The target is the acyl carrier protein of Helicobacter, a small protein that holds growing fatty acid chains. Its site spans helices and adjoining loops, mixing hydrophobic side chains with polar and charged ones.

Target sequence: MEIVEKLFQEIGREDVTRDMEDLLEDGIIDSVDVIAFLSAAEKYYNKPISADFIEFDSFSNFANIRAMLDRALQGQ

The binder is a 116-residue nanobody, numbered sequentially along its chain rather than by an antibody convention.

Starting sequence: EVKLVESGGGLVQPGGSLRLSCAASGSSSSLLVMGWYRQTPGKQRDLVADIFNFGGADYGDSVKGRFTISRDNTKNTVYLQMNSLKPEDTAVYYCYGVGGLSREYWGQGTQVTVSS

Predicted structure:
């Protein structure tokens, strides 16, 4: 299971799937979802995720989320 | 440690406007999210609005179109412009923020009362 899929399932959003686009832009996910997703990611990796790595399109789709996670975790 | 200080609450007539401010101090780190929740006695806190450090904003359904959230990252301050106020908007308004390790910070609250 892809890690981004796993994290959405962890926060109760298994309805969010890898083929979706414009997740934040179209309101498919909201700020509560983003906060919960990041909390689940920090717990899974046991590392902080700095807001400095999060850009306006970081939560647009699974590829962008995965790229954001890779950048944030490598910079540690 | 981050501290959040609200200002701008008060008494206003229906149809009036108020502007709330909340300044974050005590940290050099950016907060991912800053925003406002409100609470009436005996009820849970409800989201009013919040805004990401990159500018994306979200609003509770009951305030959409009437309230506007904005943020000045250079001052670590979030603002809530409240227009067309209704008696139902009467509540204690709490500033909140989310930082690293998803740590939540809460202000002390400011009373907003909408009454004739």
């Amino acid at each position: 299971m892809e890690i981004v899929e796993k994290l959405f399932q962890e926060i109760g959003r298994e309805d969010v799937t890898r083929d979706m686009e414009d997740l934040l832009e179209d309101g498919i996910i909201d700020s509560v979802d983003v906060i919960a997703f990041l909390s689940a990611a920090e717990k899974y990796y046991n590392k902080p995720i700095s807001a400095d790595f999060i850009e306006f399109d970081s939560f647009s789709n699974f590829a962008n989320i995965r790229a954001m996670l890779d950048r944030a975790l490598q910079g540690q | 440690e981050v501290k959040l200080v609200e200002s701008g609450g008060g008494l206003v007539q229906p149809g009036g406007s108020l502007r709330l401010s909340c300044a974050a101090s005590g940290s050099s780190s950016s907060l991912l999210v800053m925003g406002w929740y409100r609470q009436t006695p005996g009820k849970q806190r409800d989201l009013v609005a919040d805004i990401f450090n990159f500018g994306g904003a979200d609003y509770g359904d009951s305030v959409k179109g009437r309230f506007t959230i904005s943020r000045d990252n250079t001052k670590n301050t979030v603002y809530l412009q409240m227009n067309s106020l209704k008696p139902e908007d009467t509540a204690v308004y709490y500033c909140y923020g989310v930082g690293g390790l998803s740590r939540e910070y809460w202000g002390q609250g400011t009373q907003v009362t909408v009454s004739s």

At the outset, the binder's CDR1 lies against target I35, A51 and I54, its CDR2 against target L24, S31, V34 and residues 54 to 56, and its CDR3 against target I35, S39, E42 and P48. All structures and outcomes here are computational predictions, not assay results. Substitutions always refer to the binder, and each variant is built on, and compared with, the best design so far.

Problem: Does the L32I/F52W variant show enhanced predicted affinity over the starting design?

Solution: No, diminished. Binder L32 in CDR1 originally rests on target A51 and I54, and binder F52 in CDR2 on target S31 and V34. The variant has no reliable binding pose, so whether the branched isoleucine or the bulkier tryptophan is responsible remains open.

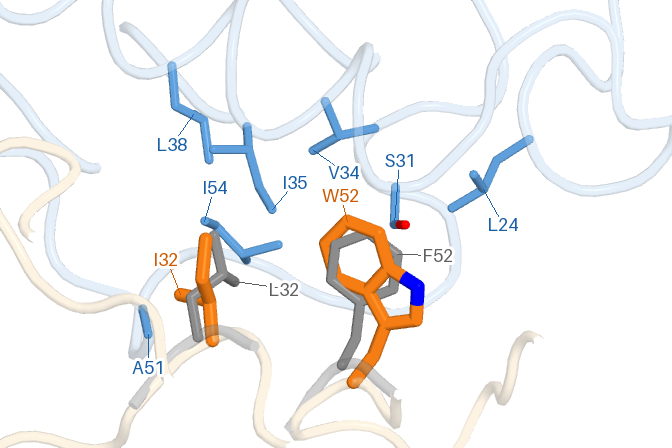
L32I/F52W near target S31, V34, A51 and I54, with old side chains in gray, new ones in orange and target residues in blue. Only one of the repeated predictions is pictured each time, with dashes for its possible hydrogen bonds; the text counts only contacts that most of the models share.

Problem: What is the predicted binding verdict on S30N/L32M/Y96T?

Solution: Unfavorable: weaker binding. Binder S30 and Y96 only graze the target, while L32 sits against target A51 and I54. Flexible methionine may fill that spot less well, but the variant cannot be placed with confidence and no substitution is isolated.

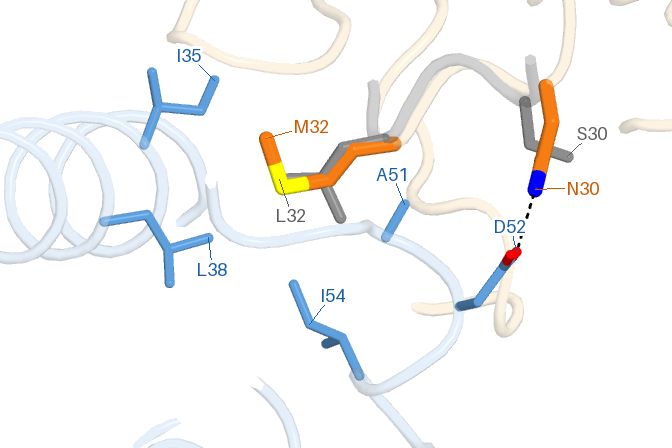
L32M and S30N near target A51, D52 and I54.

Problem: Does the V33F/F54N variant gain or lose predicted affinity?

Solution: It loses affinity, and its pose is uncertain. Binder V33 normally touches target I35, and binder F54 covers target L24, I54, E55 and F56. Asparagine probably suits this largely hydrophobic patch poorly, though a ring at position 33 could also crowd the interface.

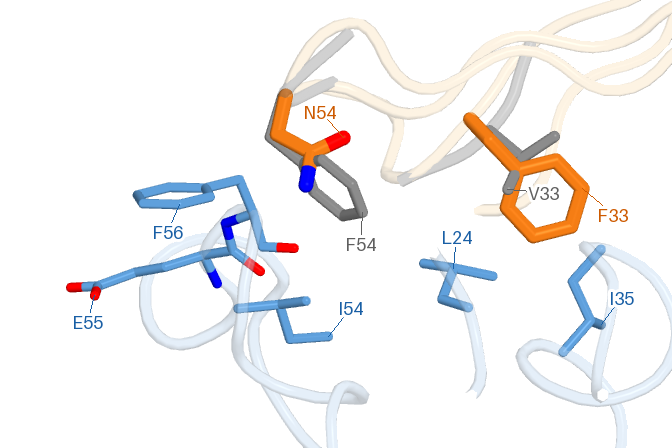
F54N/V33F laid onto the earlier design's pose, near target L24, I35, I54 and F56.

Problem: Evaluate L32Y/L101F/S102A: is it predicted to be a better, worse or equivalent binder?

Solution: Better, and it becomes the best design so far. Binder Y32 keeps leucine's contacts, reaches target L38 and I49, and hydrogen bonds to target E42 and the I49 backbone. Tyrosine seems well suited here, offering a ring for hydrophobic neighbors and a hydroxyl for polar ones.

In CDR3, F101 keeps the backbone hydrogen bond to target E42 and extends its packing from target P48 to E42 and K47. Binder A102 gives up serine's hydrogen bonds to target S39 and E42, while binder N53 gains one to the target I54 backbone. The gain belongs to the three substitutions together.

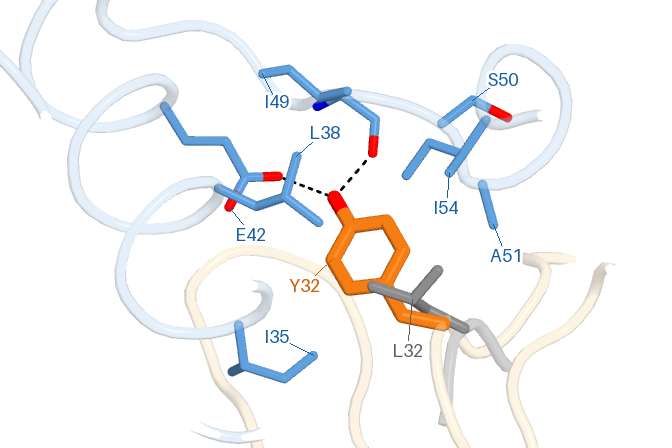
L32Y among target L38, E42, I49, A51 and I54.

Problem: Does S30A/F101Y show enhanced predicted affinity over the best design so far?

Solution: No, comparable, so it is not kept. Binder position 30 still only brushes target A51. Binder Y101 retains the backbone hydrogen bond to target E42 and packs against E42 and P48, though no longer K47. Its hydroxyl finds no evident partner.

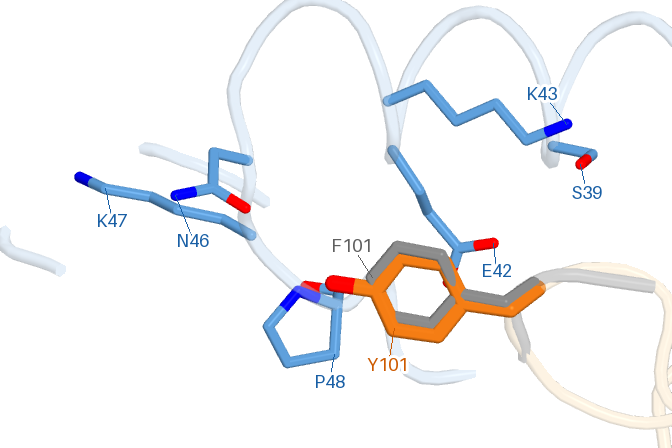
F101Y beside target E42, K47 and P48.

Problem: What is the predicted binding verdict on S28V/G100N?

Solution: Favorable: much stronger binding, and both substitutions carry forward. Binder position 28 makes no lasting contact before or after. Whereas binder G100 hardly reaches target E42, N100 hydrogen bonds to E42 and the target I49 backbone and packs against E42 and P48. This neutral amide probably drives the gain, though it is not tested alone. Binder Y32 loses its packing on target I49, and binder N53 its hydrogen bond.

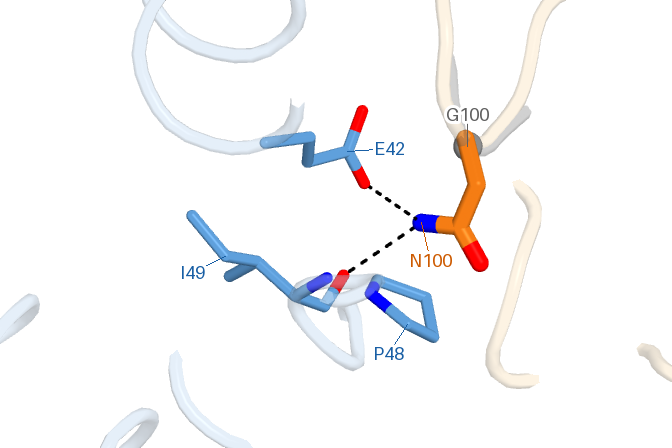
G100N beside target E42, P48 and I49.

Problem: Does F52L/G56L/D58K gain or lose predicted affinity?

Solution: Neither; affinity is about the same, and the variant is set aside. Binder L52 meets target S31 and V34 just as phenylalanine does. At previously unengaged CDR2 positions, L56 reaches target L24 and F56, and K58 skims target D30, S31 and V32. Binder N53 regains its hydrogen bond, yet the extra contacts bring no net benefit.

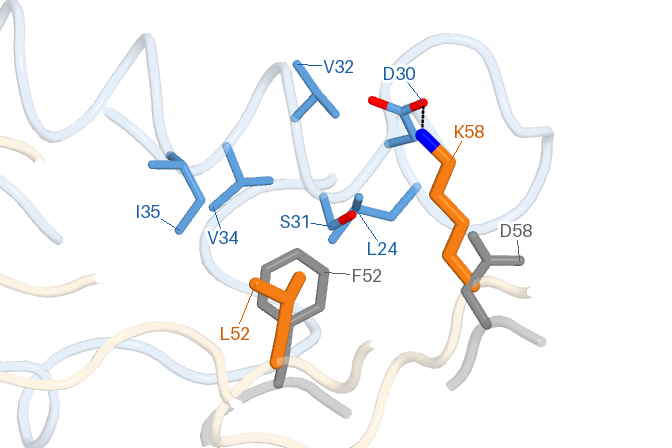
F52L and D58K near target D30, S31, V32 and V34.

Problem: Evaluate L31P/F54Y/F101I: better, worse or equivalent in predicted binding?

Solution: Much worse, with no dependable pose. Binder L31 is peripheral, but proline could distort CDR1. F54Y adds a hydroxyl beside target I54 and F56, and F101I removes a ring that lies across target E42, K43, K47 and P48. Any of these might contribute.

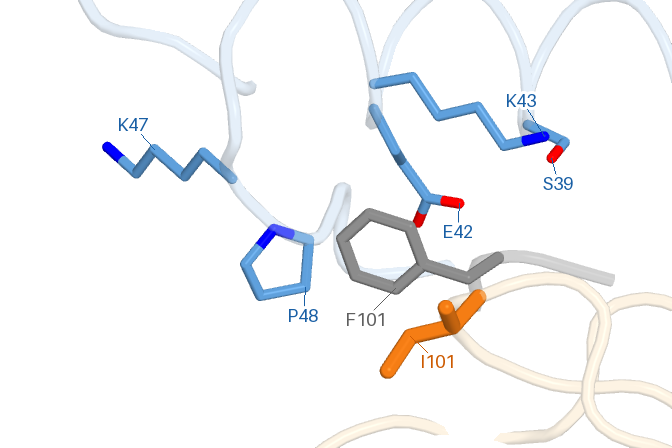
F101I laid onto the earlier design's pose, near target E42, K43, K47 and P48.

Problem: Does S29F/G56L/D58K show enhanced predicted affinity?

Solution: No, comparable, and it is not adopted. Binder position 29 trades a backbone hydrogen bond with target A51 for packing on target P48. Binder L56 touches target L24, K58 hydrogen bonds to target S31, and binder N53 engages target A51 and I54. These changes may offset one another or simply matter little.

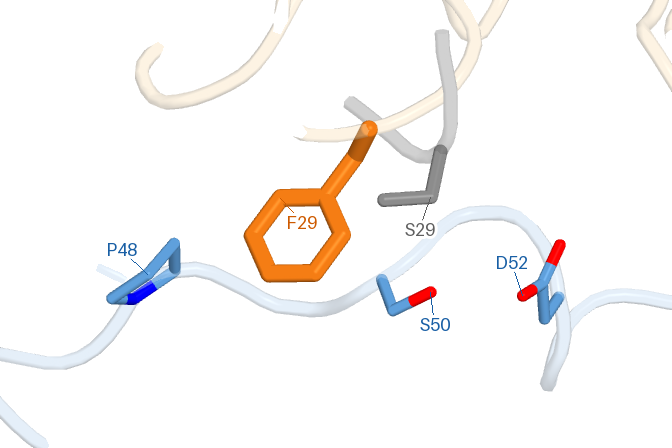
S29F near target P48, S50 and D52.

Problem: What is the predicted binding verdict on Y32F/N100K/F101W?

Solution: Unfavorable: much weaker binding. Binder F32 retains the hydrophobic packing but lacks tyrosine's hydroxyl, and binder K100 merely rests on target P48 and S50. Both positions lose their hydrogen bonds to target E42 and the I49 backbone, which is the likeliest explanation. Binder W101 keeps most of phenylalanine's contacts. Binder S29 also loses its hydrogen bond, and new ones from binder D50 and D58 to target S31 do not compensate.

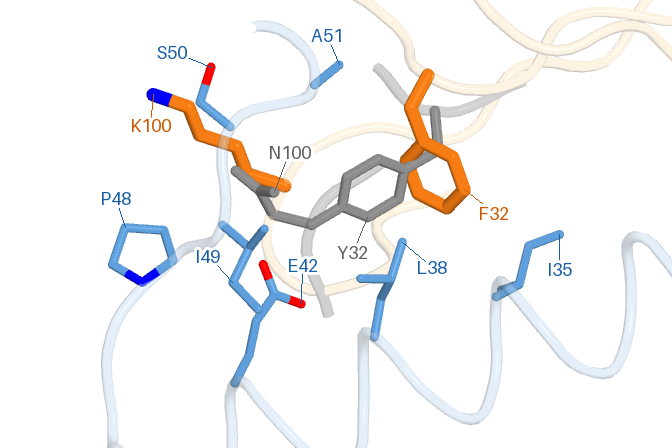
Y32F and N100K near target L38, E42, P48 and I49.

Problem: Does D58K/R103V gain or lose predicted affinity?

Solution: Neither, so the best design so far stands. Binder K58 forms a salt bridge with target D30, binder D50 gains a hydrogen bond to target S31, and binder position 103 remains unengaged. A salt bridge at the rim may be worth little because water competes for both charges.

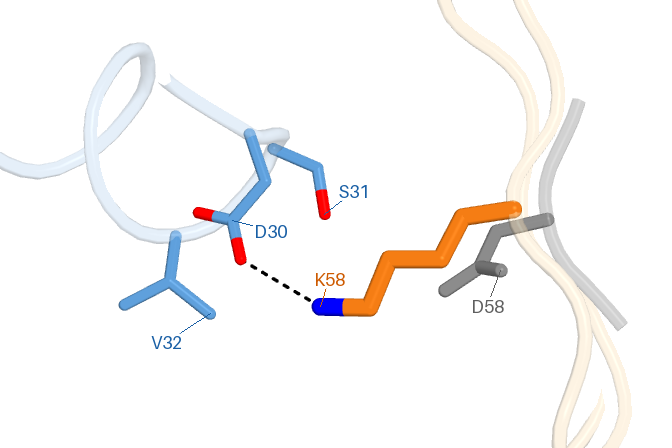
D58K near target D30, S31 and V32.

Problem: Evaluate S29Y/F52H/N100D: is it a better, worse or equivalent predicted binder?

Solution: Far worse, and no trustworthy pose emerges. Aspartate cannot donate hydrogen bonds as binder N100 does, and would bring negative charge toward target E42. Histidine also makes binder position 52 more polar beside target V34, and tyrosine adds bulk where binder S29 meets target A51, so the cause is uncertain.

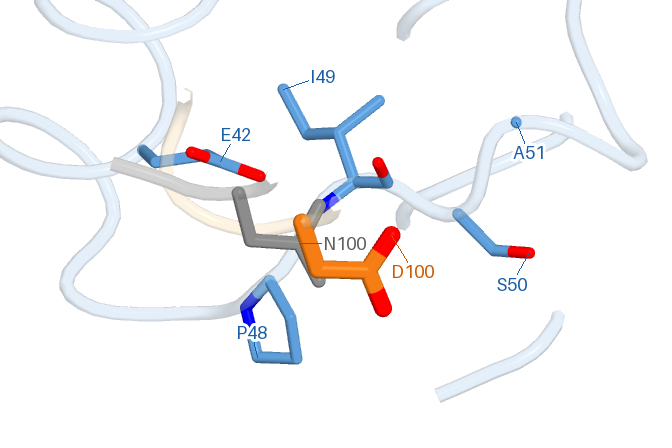
N100D near target E42, P48 and I49.

Problem: Does V33Y/F52W/N100D show enhanced predicted affinity?

Solution: No, diminished. Binder Y33 still contacts target I35, and W52 adds I35 to its contacts with target S31 and V34. Binder D100 stays against target P48 but loses asparagine's hydrogen bonds and sits near the like-charged target E42. Repulsion there plausibly explains the loss, although the larger rings may contribute.

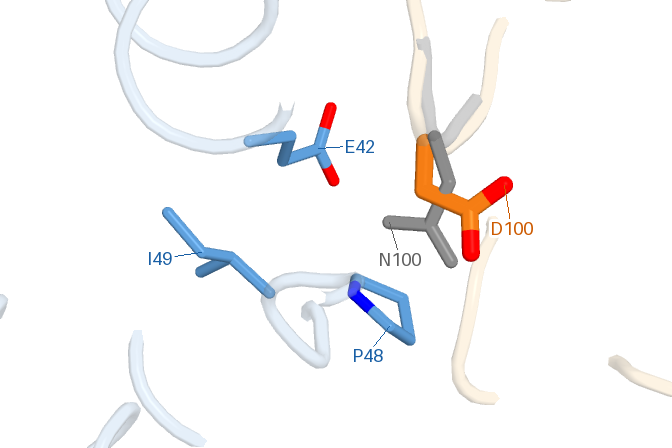
N100D beside target E42, P48 and I49.

Problem: What is the predicted binding verdict on Y32R/V33N/A102L?

Solution: Unfavorable: far weaker binding, with the pose unresolved. Arginine puts a charge where binder Y32 lies among target I35, L38, A51 and I54. Asparagine replaces a hydrophobic partner of target I35, and leucine enlarges a side chain that only grazes target I35 and S39. Mismatched polarity is a reasonable, unproven explanation.

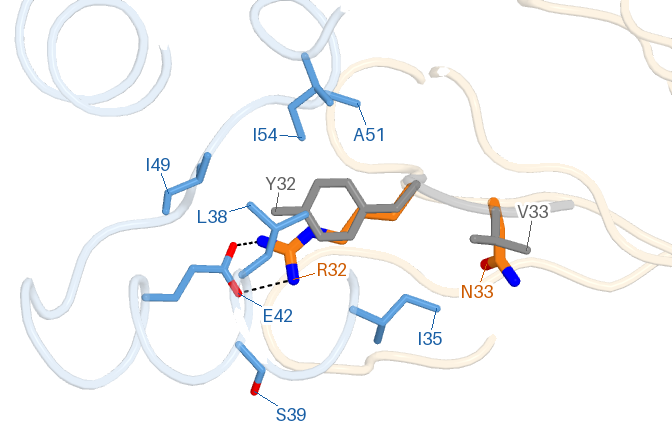
Y32R and V33N near target I35, L38, E42 and I54.

Problem: Does Y32G/F52Y/V98F gain or lose predicted affinity?

Solution: It loses a great deal and cannot be positioned reliably. Glycine removes the entire side chain with which binder Y32 packs and hydrogen bonds, probably a major cost. The added hydroxyl near target V34 and the ring replacing binder V98 against target I35 cannot be judged separately.

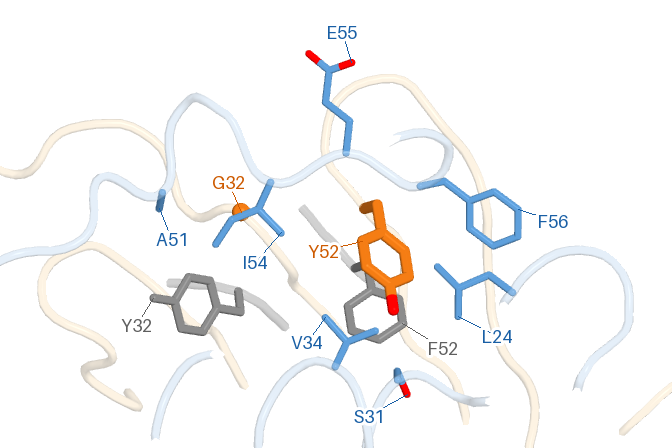
F52Y and Y32G near target S31, V34, A51 and I54.

Problem: Evaluate V33L/F52L/D58K: better, worse or equivalent in predicted binding?

Solution: Better, and all three substitutions are kept. Binder L33 stays on target I35, L52 adds target L24 to S31 and V34, and K58 lightly touches target D30, S31 and V32. Binder F54 leaves target E55 and gains target V34 and F59, suggesting a snugger hydrophobic fit. F52L/D58K brings no gain when combined with G56L, which hints that V33L matters without isolating it.

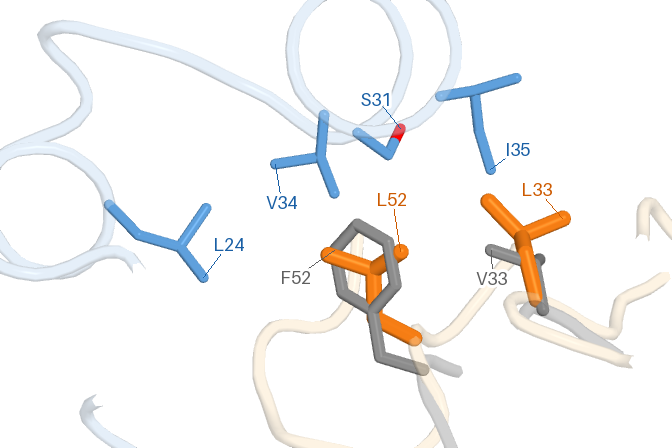
F52L and V33L near target L24, S31, V34 and I35.

This last variant is the best overall and is predicted, with a confident interface, to bind far better than the starting design. It carries S28V/L32Y/V33L/F52L/D58K/G100N/L101F/S102A.

Final sequence: EVKLVESGGGLVQPGGSLRLSCAASGSVSSLYLMGWYRQTPGKQRDLVADILNFGGAKYGDSVKGRFTISRDNTKNTVYLQMNSLKPEDTAVYYCYGVGNFAREYWGQGTQVTVSS

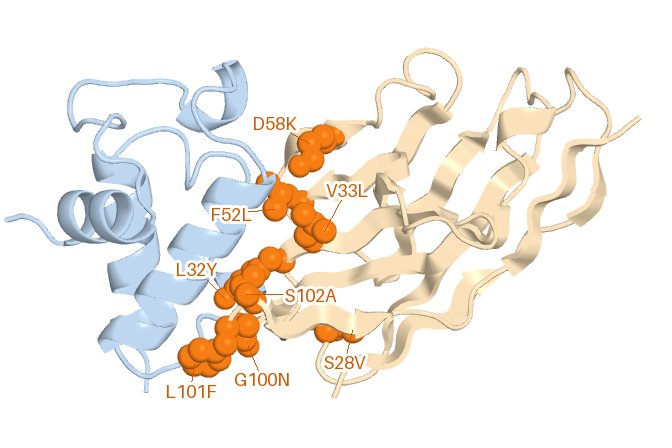
The whole final complex, with the target in pale blue, the binder in pale orange and side chains that differ from the start as orange spheres.

The predictions favor a binder that satisfies target E42 and the I49 backbone with neutral hydrogen bond donors while covering the hydrophobic surface nearby. Tyrosine at binder position 32 does both, and asparagine at 100 reinforces the polar contacts. An aromatic ring at 101, phenylalanine or tyrosine, lies over target E42 and P48. Leucine at 33 and valine at 98 meet target I35, while leucine at 52 and phenylalanine at 54 cover target L24, V34, I54 and F59.

The predictions disfavor variants that remove tyrosine from binder position 32, put either charge at 100, or place asparagine at 33 or 54. Rings at 33 or 98 and larger or more polar rings at 52 also appear only in weaker variants, though always alongside other substitutions. Extra rim contacts from binder positions 29, 56 and 58, even a salt bridge, show no clear predicted benefit of their own.